# Editing a minibinder against a phage tail terminator family protein

The target is a phage tail terminator family protein from Eubacteriales, or possibly one domain of it.

Target sequence: MKIDSGTIISLITKILKQNFPECYIYKDKKIQGLKKPCFFVFKLNSEQVKYNKDIFKQSLLVNIRYINDQGRTEFEDVDFKVQEILSCIDQDNFKLAPKNIKSEIIDDALQIFISYNIRILKEQETKSKMGGLNINGGVK

Starting binder: DDEIEKEYLEYIERNIEKLPEDEKKEVEEFLEEVPGKGFLRKFLRKFPKLLHFEDGSPLILAV

Here is the predicted structure of the unmutated complex.
């Protein structure tokens, strides 16, 4: 499986679009002409803890912001649904649950903060320094 | 590296009873056939979504 810094964010935005098809979804803070209702999905923080040379834990803090022109009447329902659909992700090649979810209203927006951990085992590096190919079953 | 694979094998053995019966049987058959070096990577290739920890984290084999 191929994983980079945007993989979990893209998975979250995909899940949000599936469950809120009426909402616009943004990953970039510099949006001109914002359309509503919408979600912003940001990576606030990431941390890596190395267990050994092959195994790492990635910790990710995500902020989801919901903005609506109709005031705060929808926030409770959106908050409950977002927390429900993201409390157990089982989609594509991922099955994960958050370490922590919390929400609050800040600046007239519903803001949800979610922590995820992923433990990554790196595939073994194929030896190819001298033009050797892994397809030949080279030895280490 | 061998020590890490032992730790994950022990984790699997401690938690195998928590699996649905059909998944448990598949894991038991795998454990009988695949001793030794490279176990963890072989396990994750066959069961890519199976290992989850109490903090909600999966173990993922990544390129």
């Amino acid at each position: 499986m191929k994983i980079d810094s945007g993989t979990i964010i893209s998975l979250i935005t995909k899940i949000l679009k599936q469950n809120f098809p009426e909402c616009y979804i943004y990953k970039d803070k510099k949006i001109q002409g914002l359309k509503k209702p919408c979600f912003f999905v940001f990576k606030l923080n990431s941390e890596q803890v190395k267990y050994n040379k092959d195994i790492f834990k990635q910790s990710l803090l995500v902020n989801i912001r919901y903005i609506n022109d109709q005031g705060r009447t929808e926030f409770e329902d959106v908050d409950f649904k977002v927390q429900e659909i993201l409390s157990c992700i089982d989609q594509d090649n991922f099955k994960l649950a958050p370490k922590n979810i919390k929400s609050e209203i800040i600046d007239d927006a519903l803001q949800i903060f979610i922590s995820y951990n992923i433990r990554i085992l790196k595939e073994q590096e194929t030896k190819s320094k001298m033009g050797g190919l892994n397809i030949n079953g080279g030895v280490k | 590296d061998d020590e890490i694979e032992k730790e994950y094998l022990e984790y699997i053995e401690r938690n195998i009873e928590k699996l649905p019966e059909d998944e448990k049987k598949e894991v038991e058959e795998f454990l009988e056939e695949v001793p030794g070096k490279g176990f963890l990577r072989k396990f994750l290739r066959k069961f890519p979504k199976l290992l989850h920890f109490e903090d909600g984290s999966p173990l993922i084999l990544a390129v």

None of these binders has been made or tested, so all structures and binding effects are predictions.

## Trial 1: K to E at position 37, H to F at 52, I to V at 60

In the starting binder, the first parent, loop residue K37 has no steady target contact, while H52 rests on target K95 and hydrogen-bonds to its backbone. Strand residue I60 packs against target M1, I3, F94 and I118. What do these edits do?

They bring a large predicted loss and are discarded. No reliable pose emerges, so contacts cannot explain why.

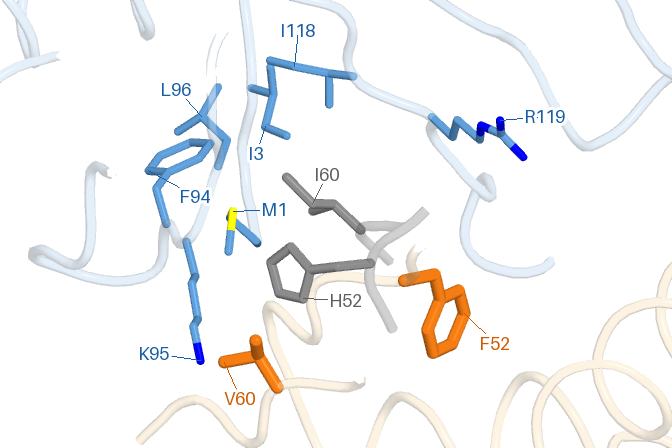
I to V at position 60 and H to F at 52, overlaid on the parent's pose, with old side chains gray, new ones orange, and target residues including F94 and K95 blue. Here and below, any dashes link polar atoms that lie close in one sampled model; the description keeps to bonds found in a majority of the models.

## Trial 2: D to N at position 2, K to E at 37, H to F at 52

Binder D2, in the first helix, makes no lasting target contact. What if it loses its charge alongside the same two loop edits?

This variant is predicted to bind far worse, with no dependable pose, and the parent stays. Suspicion falls on the shared edits, though neither is isolated.

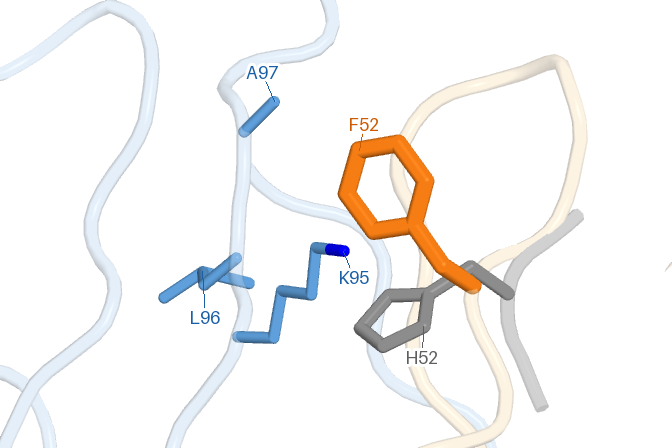
H to F at position 52, with target K95, L96 and A97.

## Trial 3: P to M at position 35, H to F at 52, I to V at 60

Binder loop residue P35 also lacks a steady target contact. How does a flexible methionine there combine with the earlier edits at 52 and 60?

The predicted gain is large, and this design becomes the parent. F52 packs against target K95 without the hydrogen bond. V60 touches target F94 and keeps the backbone bonds to R119 and L121. Binder Y8, P48 and K49 gain contacts with target R119, N93 and Q91 respectively, while binder V63 loses its bond to target M1.

M35 has no steady contact, yet only positions 35 and 37 distinguish this design from trial 1. That loop may therefore act through the binder's own fold.

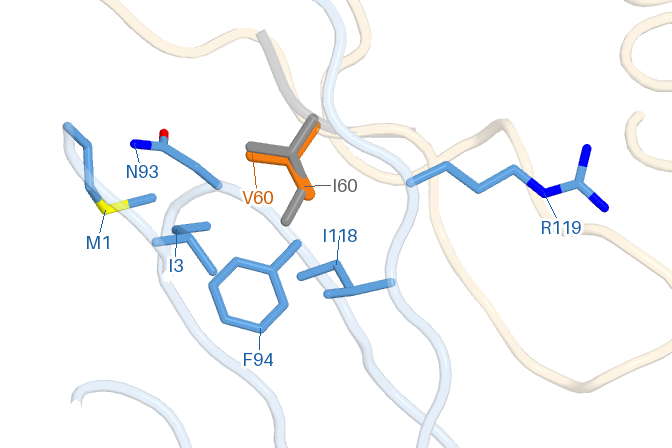
I to V at position 60, with target I3, F94 and I118.

## Trial 4: Y to W at position 8, P to E at 48, V to A at 60

Binder Y8 hydrogen-bonds to target R119, while P48 and V60 lean on target N93 and F94 respectively. What comes of a larger ring, a charged loop residue and a smaller strand residue?

The combination is expected to hurt greatly and is dropped. Its placement is uncertain, but alanine may leave a hydrophobic gap, and removing proline may loosen the loop.

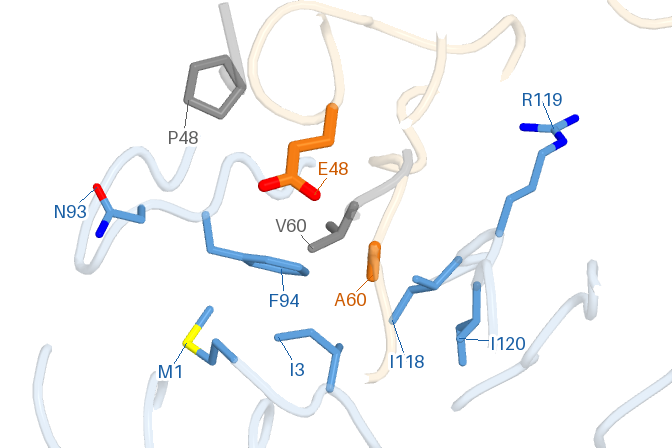
V to A at position 60 and P to E at 48, with target N93 and F94.

## Trial 5: D to E at position 55, L to F at 59, V to A at 60

Binder D55 hydrogen-bonds to target N117, and L59 lies along target R119, I120 and L121. What if both grow while V60 shrinks?

The modelled interaction gets much weaker, so the parent stands. There is no trustworthy pose; alanine at 60 is again a suspect, but crowding by either larger residue could contribute.

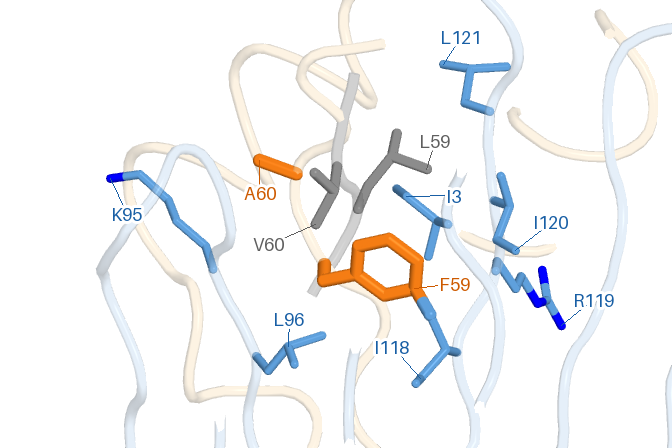
V to A at position 60 and L to F at 59, with target R119, I120 and L121.

## Trial 6: G to F at position 56, S to V at 57, V to I at 60

Binder G56 shares a backbone hydrogen bond with target A97, and S57 touches target N117. How does a more hydrophobic loop fare, with isoleucine restored at 60?

It is computed to be highly unfavorable and is set aside. No clear pose results. Glycine permits backbone angles that phenylalanine resists, so the turn may be distorted.

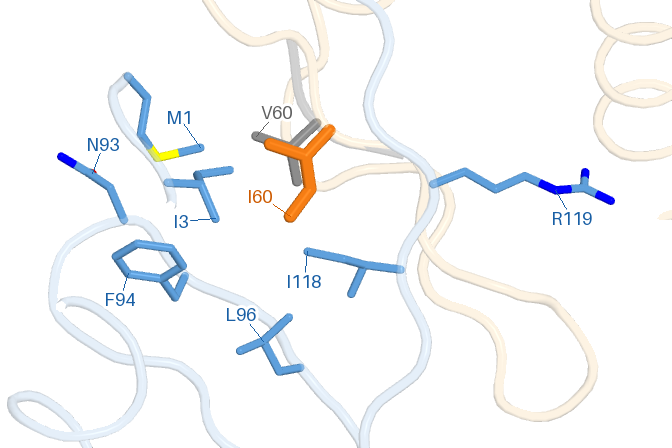
V to I at position 60, with target I3, F94 and I118.

## Trial 7: F to W at position 53, G to M at 56, V to M at 60

The ring of binder F53 lies against target R119. What happens when it is enlarged along with G56, by target A97, and V60, by target F94?

A large predicted loss leaves the parent in place. Docking is uncertain, though three bulkier residues could plausibly crowd the loop and strand.

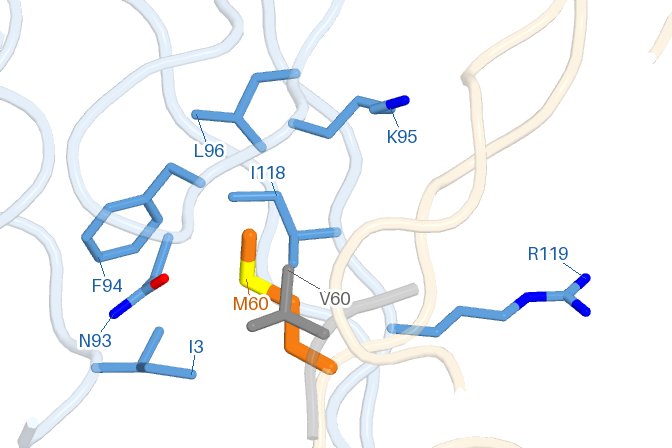
V to M at position 60, with target I3, F94 and L96.

## Trial 8: D to N at position 1, D to E at 55, S to I at 57

Binder D1 only grazes target N52, whereas D55 and S57 both meet target N117. Do these edits help or hurt?

They are expected to hurt badly and are not kept. The pose is unresolved; a longer acid and a branched hydrophobe may fit poorly around the target's polar asparagine.

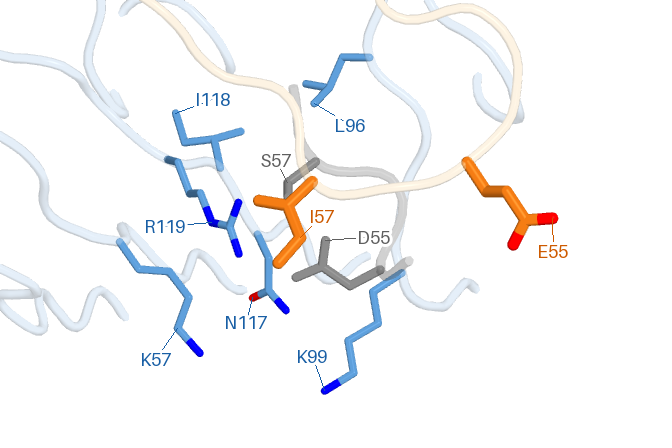
S to I at position 57 and D to E at 55, with target N117 and R119.

## Trial 9: I to L at position 4, L to F at 40, F to Y at 53

Binder helix residues I4 and L40 touch target I55 and, faintly, L121. What follows from reshaping them and adding a hydroxyl to F53, beside target R119?

The design is predicted to bind much worse, and the parent remains. Without a credible pose, the cause is unclear.

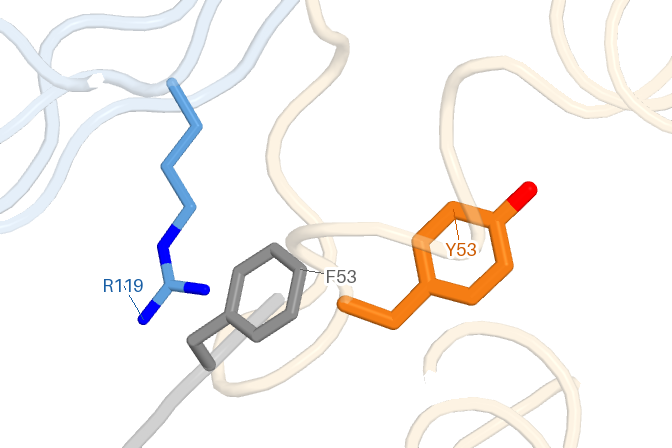
F to Y at position 53, overlaid on the parent's pose with target R119.

## Trial 10: L to F at position 51, F to H at 52, E to D at 54

Of these binder loop residues, only F52 steadily touches the target, at K95. What if histidine returns between two altered neighbors?

The modelled interaction gets far weaker, and the edits are dropped. H52 regains its bond to the backbone of target K95, but binder D55, P58 and L59 lose packing against target N117, K95 and I120 respectively. One hydrogen bond apparently cannot offset a looser fit, though any of the edits could be responsible.

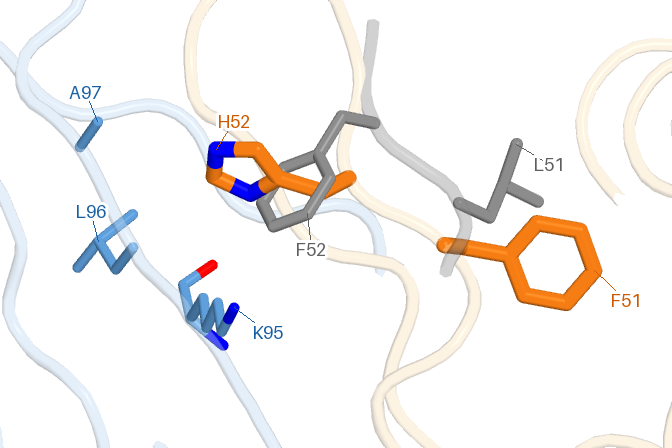
F to H at position 52 and L to F at 51, with target K95, L96 and A97.

## Trial 11: Y to F at position 8, L to I at 40, R to P at 41

Binder R41, in the third helix, forms a salt bridge with target D54 and contacts L121, K122 and Q124. Binder Y8 bonds to target R119, and L40 brushes target L121. How does replacing all three turn out?

The set is computed to be very unfavorable and is rejected. No firm pose appears. Proline cannot form the salt bridge and probably disrupts the helix.

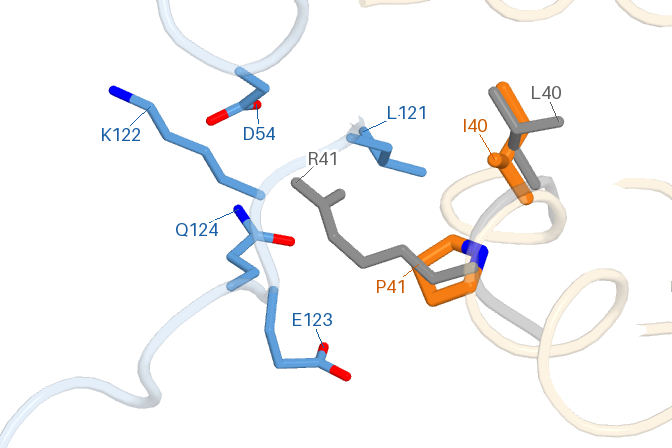
R to P at position 41 and L to I at 40, overlaid on the parent's pose with target D54 and L121.

## Trial 12: I to L at position 4, K to R at 49, S to Q at 57

Binder K49 pairs with target D90 and bonds to the backbone of Q91. Binder I4 and S57 touch target I55 and N117. What do swaps within each chemical class do?

They produce a large predicted loss, so the parent continues. The pose is unreliable, but the result suggests that shape matters beyond charge and polarity.

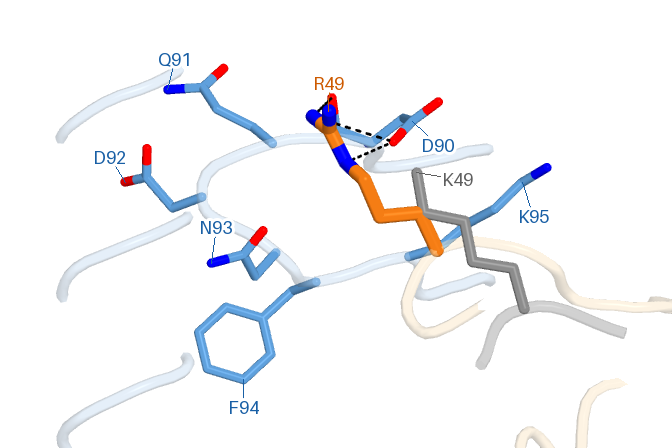
K to R at position 49, with target D90 and Q91.

## Trial 13: F to R at position 52, L to D at 61, A to G at 62

Binder F52 covers target K95. In the binder's strand, L61 packs against target L121 and E123, and A62 bonds to their backbones. What is the effect of two charges and a glycine?

The variant is predicted to bind far worse and is discarded. It has no settled placement. Both new charges could face like charges, and glycine may fray the strand.

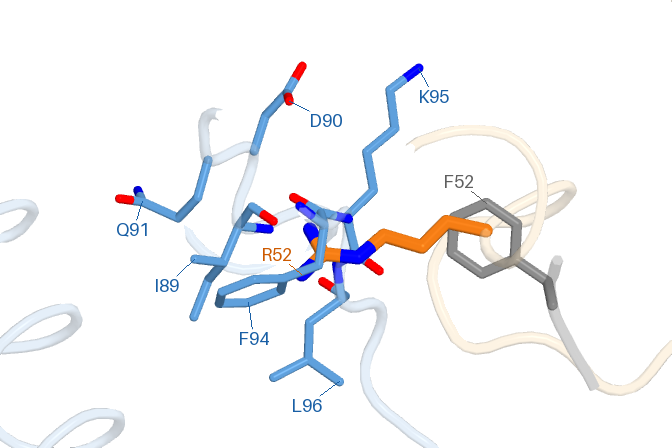
F to R at position 52, overlaid on the parent's pose with target F94, K95 and L96.

## Trial 14: Y to H at position 8, L to I at 40, A to I at 62

Binder A62 holds target L121 and E123 through its backbone. What if it grows while Y8, at target R119, and L40, near target L121, also change?

These edits are expected to hurt considerably, and none is retained. With the pose in doubt, crowding at 62 is only a possibility.

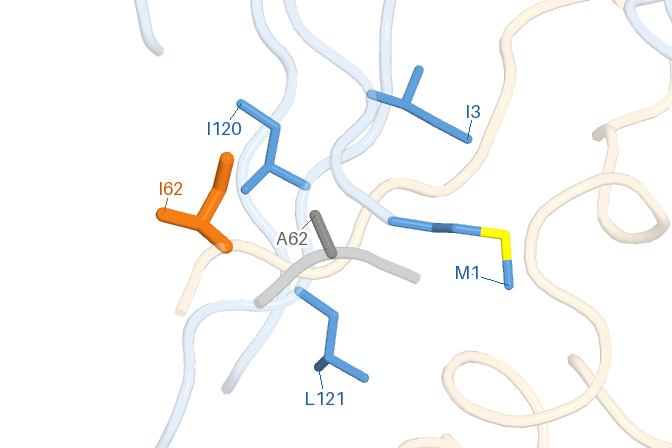
A to I at position 62, with target M1, I3 and I120.

## Trial 15: Y to W at position 8, K to M at 49, F to V at 53

Binder Y8 and F53 both meet target R119, while K49 offers its charge to target D90. How do the replacements compare?

The modelled interaction gets much weaker, and the parent holds. No convincing pose forms. Losing lysine's salt bridge and the ring against the target's arginine are both plausible causes.

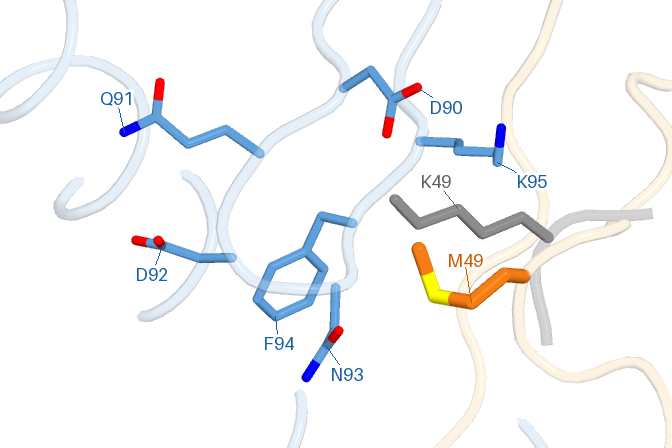
K to M at position 49, with target D90, F94 and K95.

## Trial 16: D to H at position 55, S to H at 57, P to A at 58

Binder D55 and S57 contact target N117, and P58 nestles among target F94, K95, L96 and I118. What do two histidines and an alanine bring?

A large predicted loss follows, and they are dropped. The geometry is uncertain, but alanine would offer less packing and rigidity, and the histidines may crowd the turn.

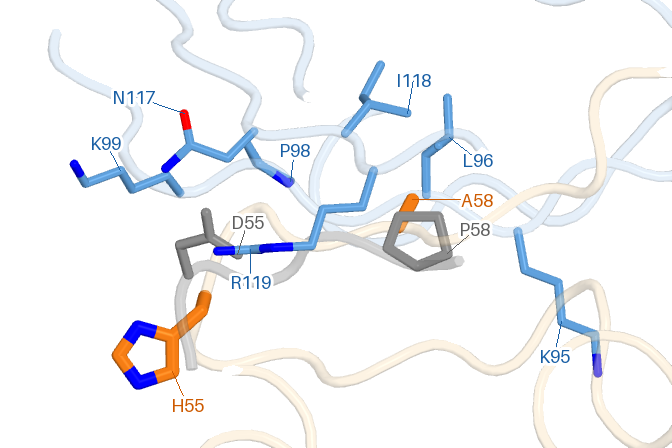
P to A at position 58 and D to H at 55, with target L96, N117 and I118.

## Trial 17: Y to V at position 11, K to E at 37, F to W at 39

Binder Y11 sits in the first helix, K37 in a loop and F39 in the third helix. None steadily touches the target. Does editing them matter?

The design is predicted to bind better and becomes the parent. The new residues make no steady target contact either. Binder F52 gains packing against target L96 and A97, and V60 against target I120. Binder Y8 loses its bond to target R119, and K49 and P58 lose packing against target D92 and K95 respectively.

Repacking within the binder may adjust how it sits, though no single edit can be credited. Glutamate at 37, also present in trials 1 and 2, appears acceptable in this setting.

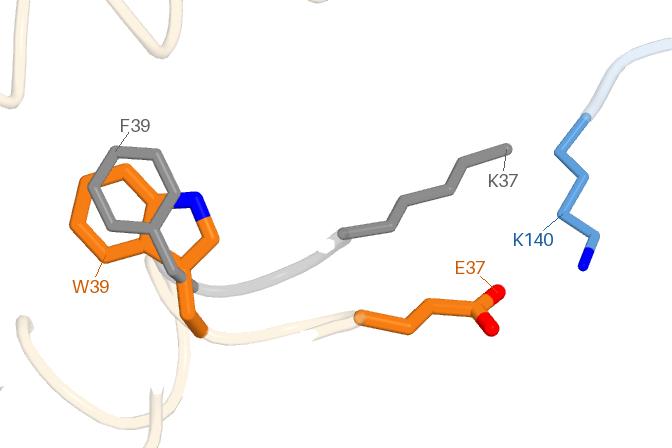
K to E at position 37 and F to W at 39, with target K140.

## Trial 18: F to D at position 53, V to A at 60, L to V at 61

Binder F53 rests on target R119, V60 on target I3 and I120, and L61 on target L121. What about an acid facing the arginine, plus a slimmer strand?

This is computed to be strongly unfavorable, so the parent stays. No pose is dependable. Any new charge attraction seems insufficient to replace the lost packing surface.

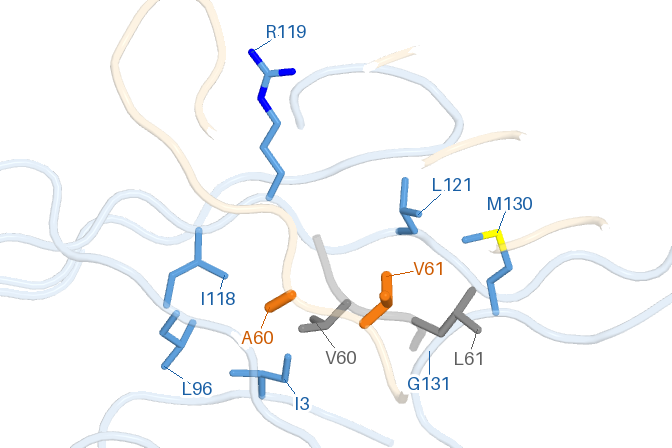
V to A at position 60 and L to V at 61, with target I3 and L121.

## Trial 19: F to L at position 53, G to A at 56, L to I at 61

Binder F53, G56 and L61 meet target R119, A97 and L121 respectively. How do three modest nonpolar swaps fare?

They are expected to hurt severely and are not adopted. The pose is doubtful, but the results fit a preference for phenylalanine at 53 or glycine at 56, since every variant replacing either shows a predicted loss.

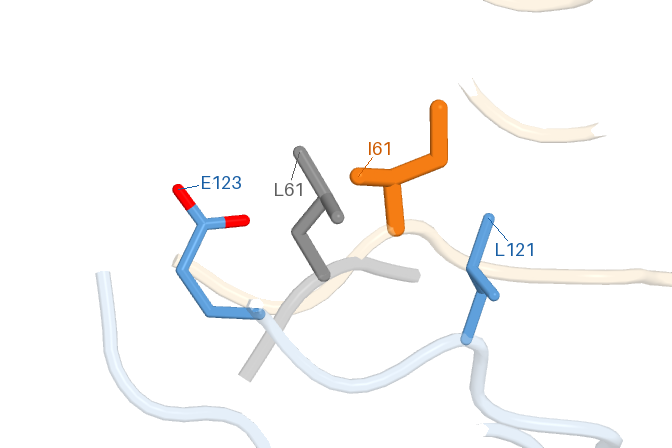
L to I at position 61, with target L121 and E123.

## The resulting design and what the target favors

The best design comes from trial 17 and is predicted to bind far better than the start. It carries V11, M35, E37, W39, F52 and V60.

Final binder: DDEIEKEYLEVIERNIEKLPEDEKKEVEEFLEEVMGEGWLRKFLRKFPKLLFFEDGSPLVLAV

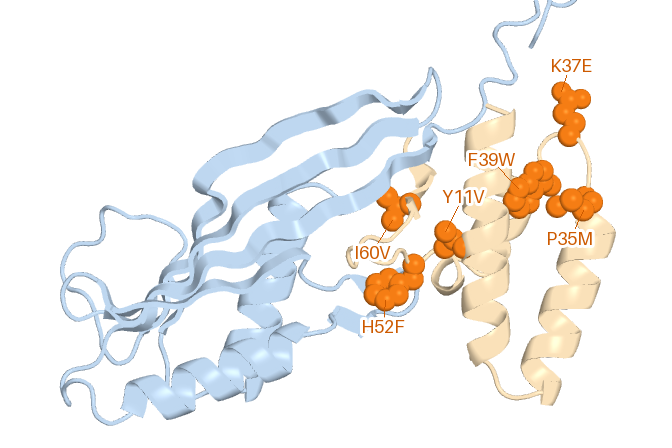
The final complex, with the target pale blue, the binder pale orange and side chains that differ from the start as orange spheres.

The predictions favor a binder whose positions 58, 60 and 62 form backbone hydrogen bonds along target R119, L121 and E123. This stretch suits nonpolar side chains: proline at 58 against target F94, L96 and I118, leucines at 59 and 61, valine at 60 against target I3 and I120, and a small alanine at 62.

In the preceding binder loop, they favor phenylalanines at 52 and 53, against target K95 and R119 respectively, glycine at 56, and short polar D55 and S57 beside target N117 and R119. Positive side chains at binder 41, 45 and 49 pair with target D54, E123 and D90, while binder L40 and L44 cover target L121.

Because edits always come in threes, each individual preference is an inference, and residues away from the interface can matter too. The predictions argue against bulk at binder positions 55 to 57, alanine at 60, proline at 41, replacing F53 or K49, and new charges facing like charges on the target.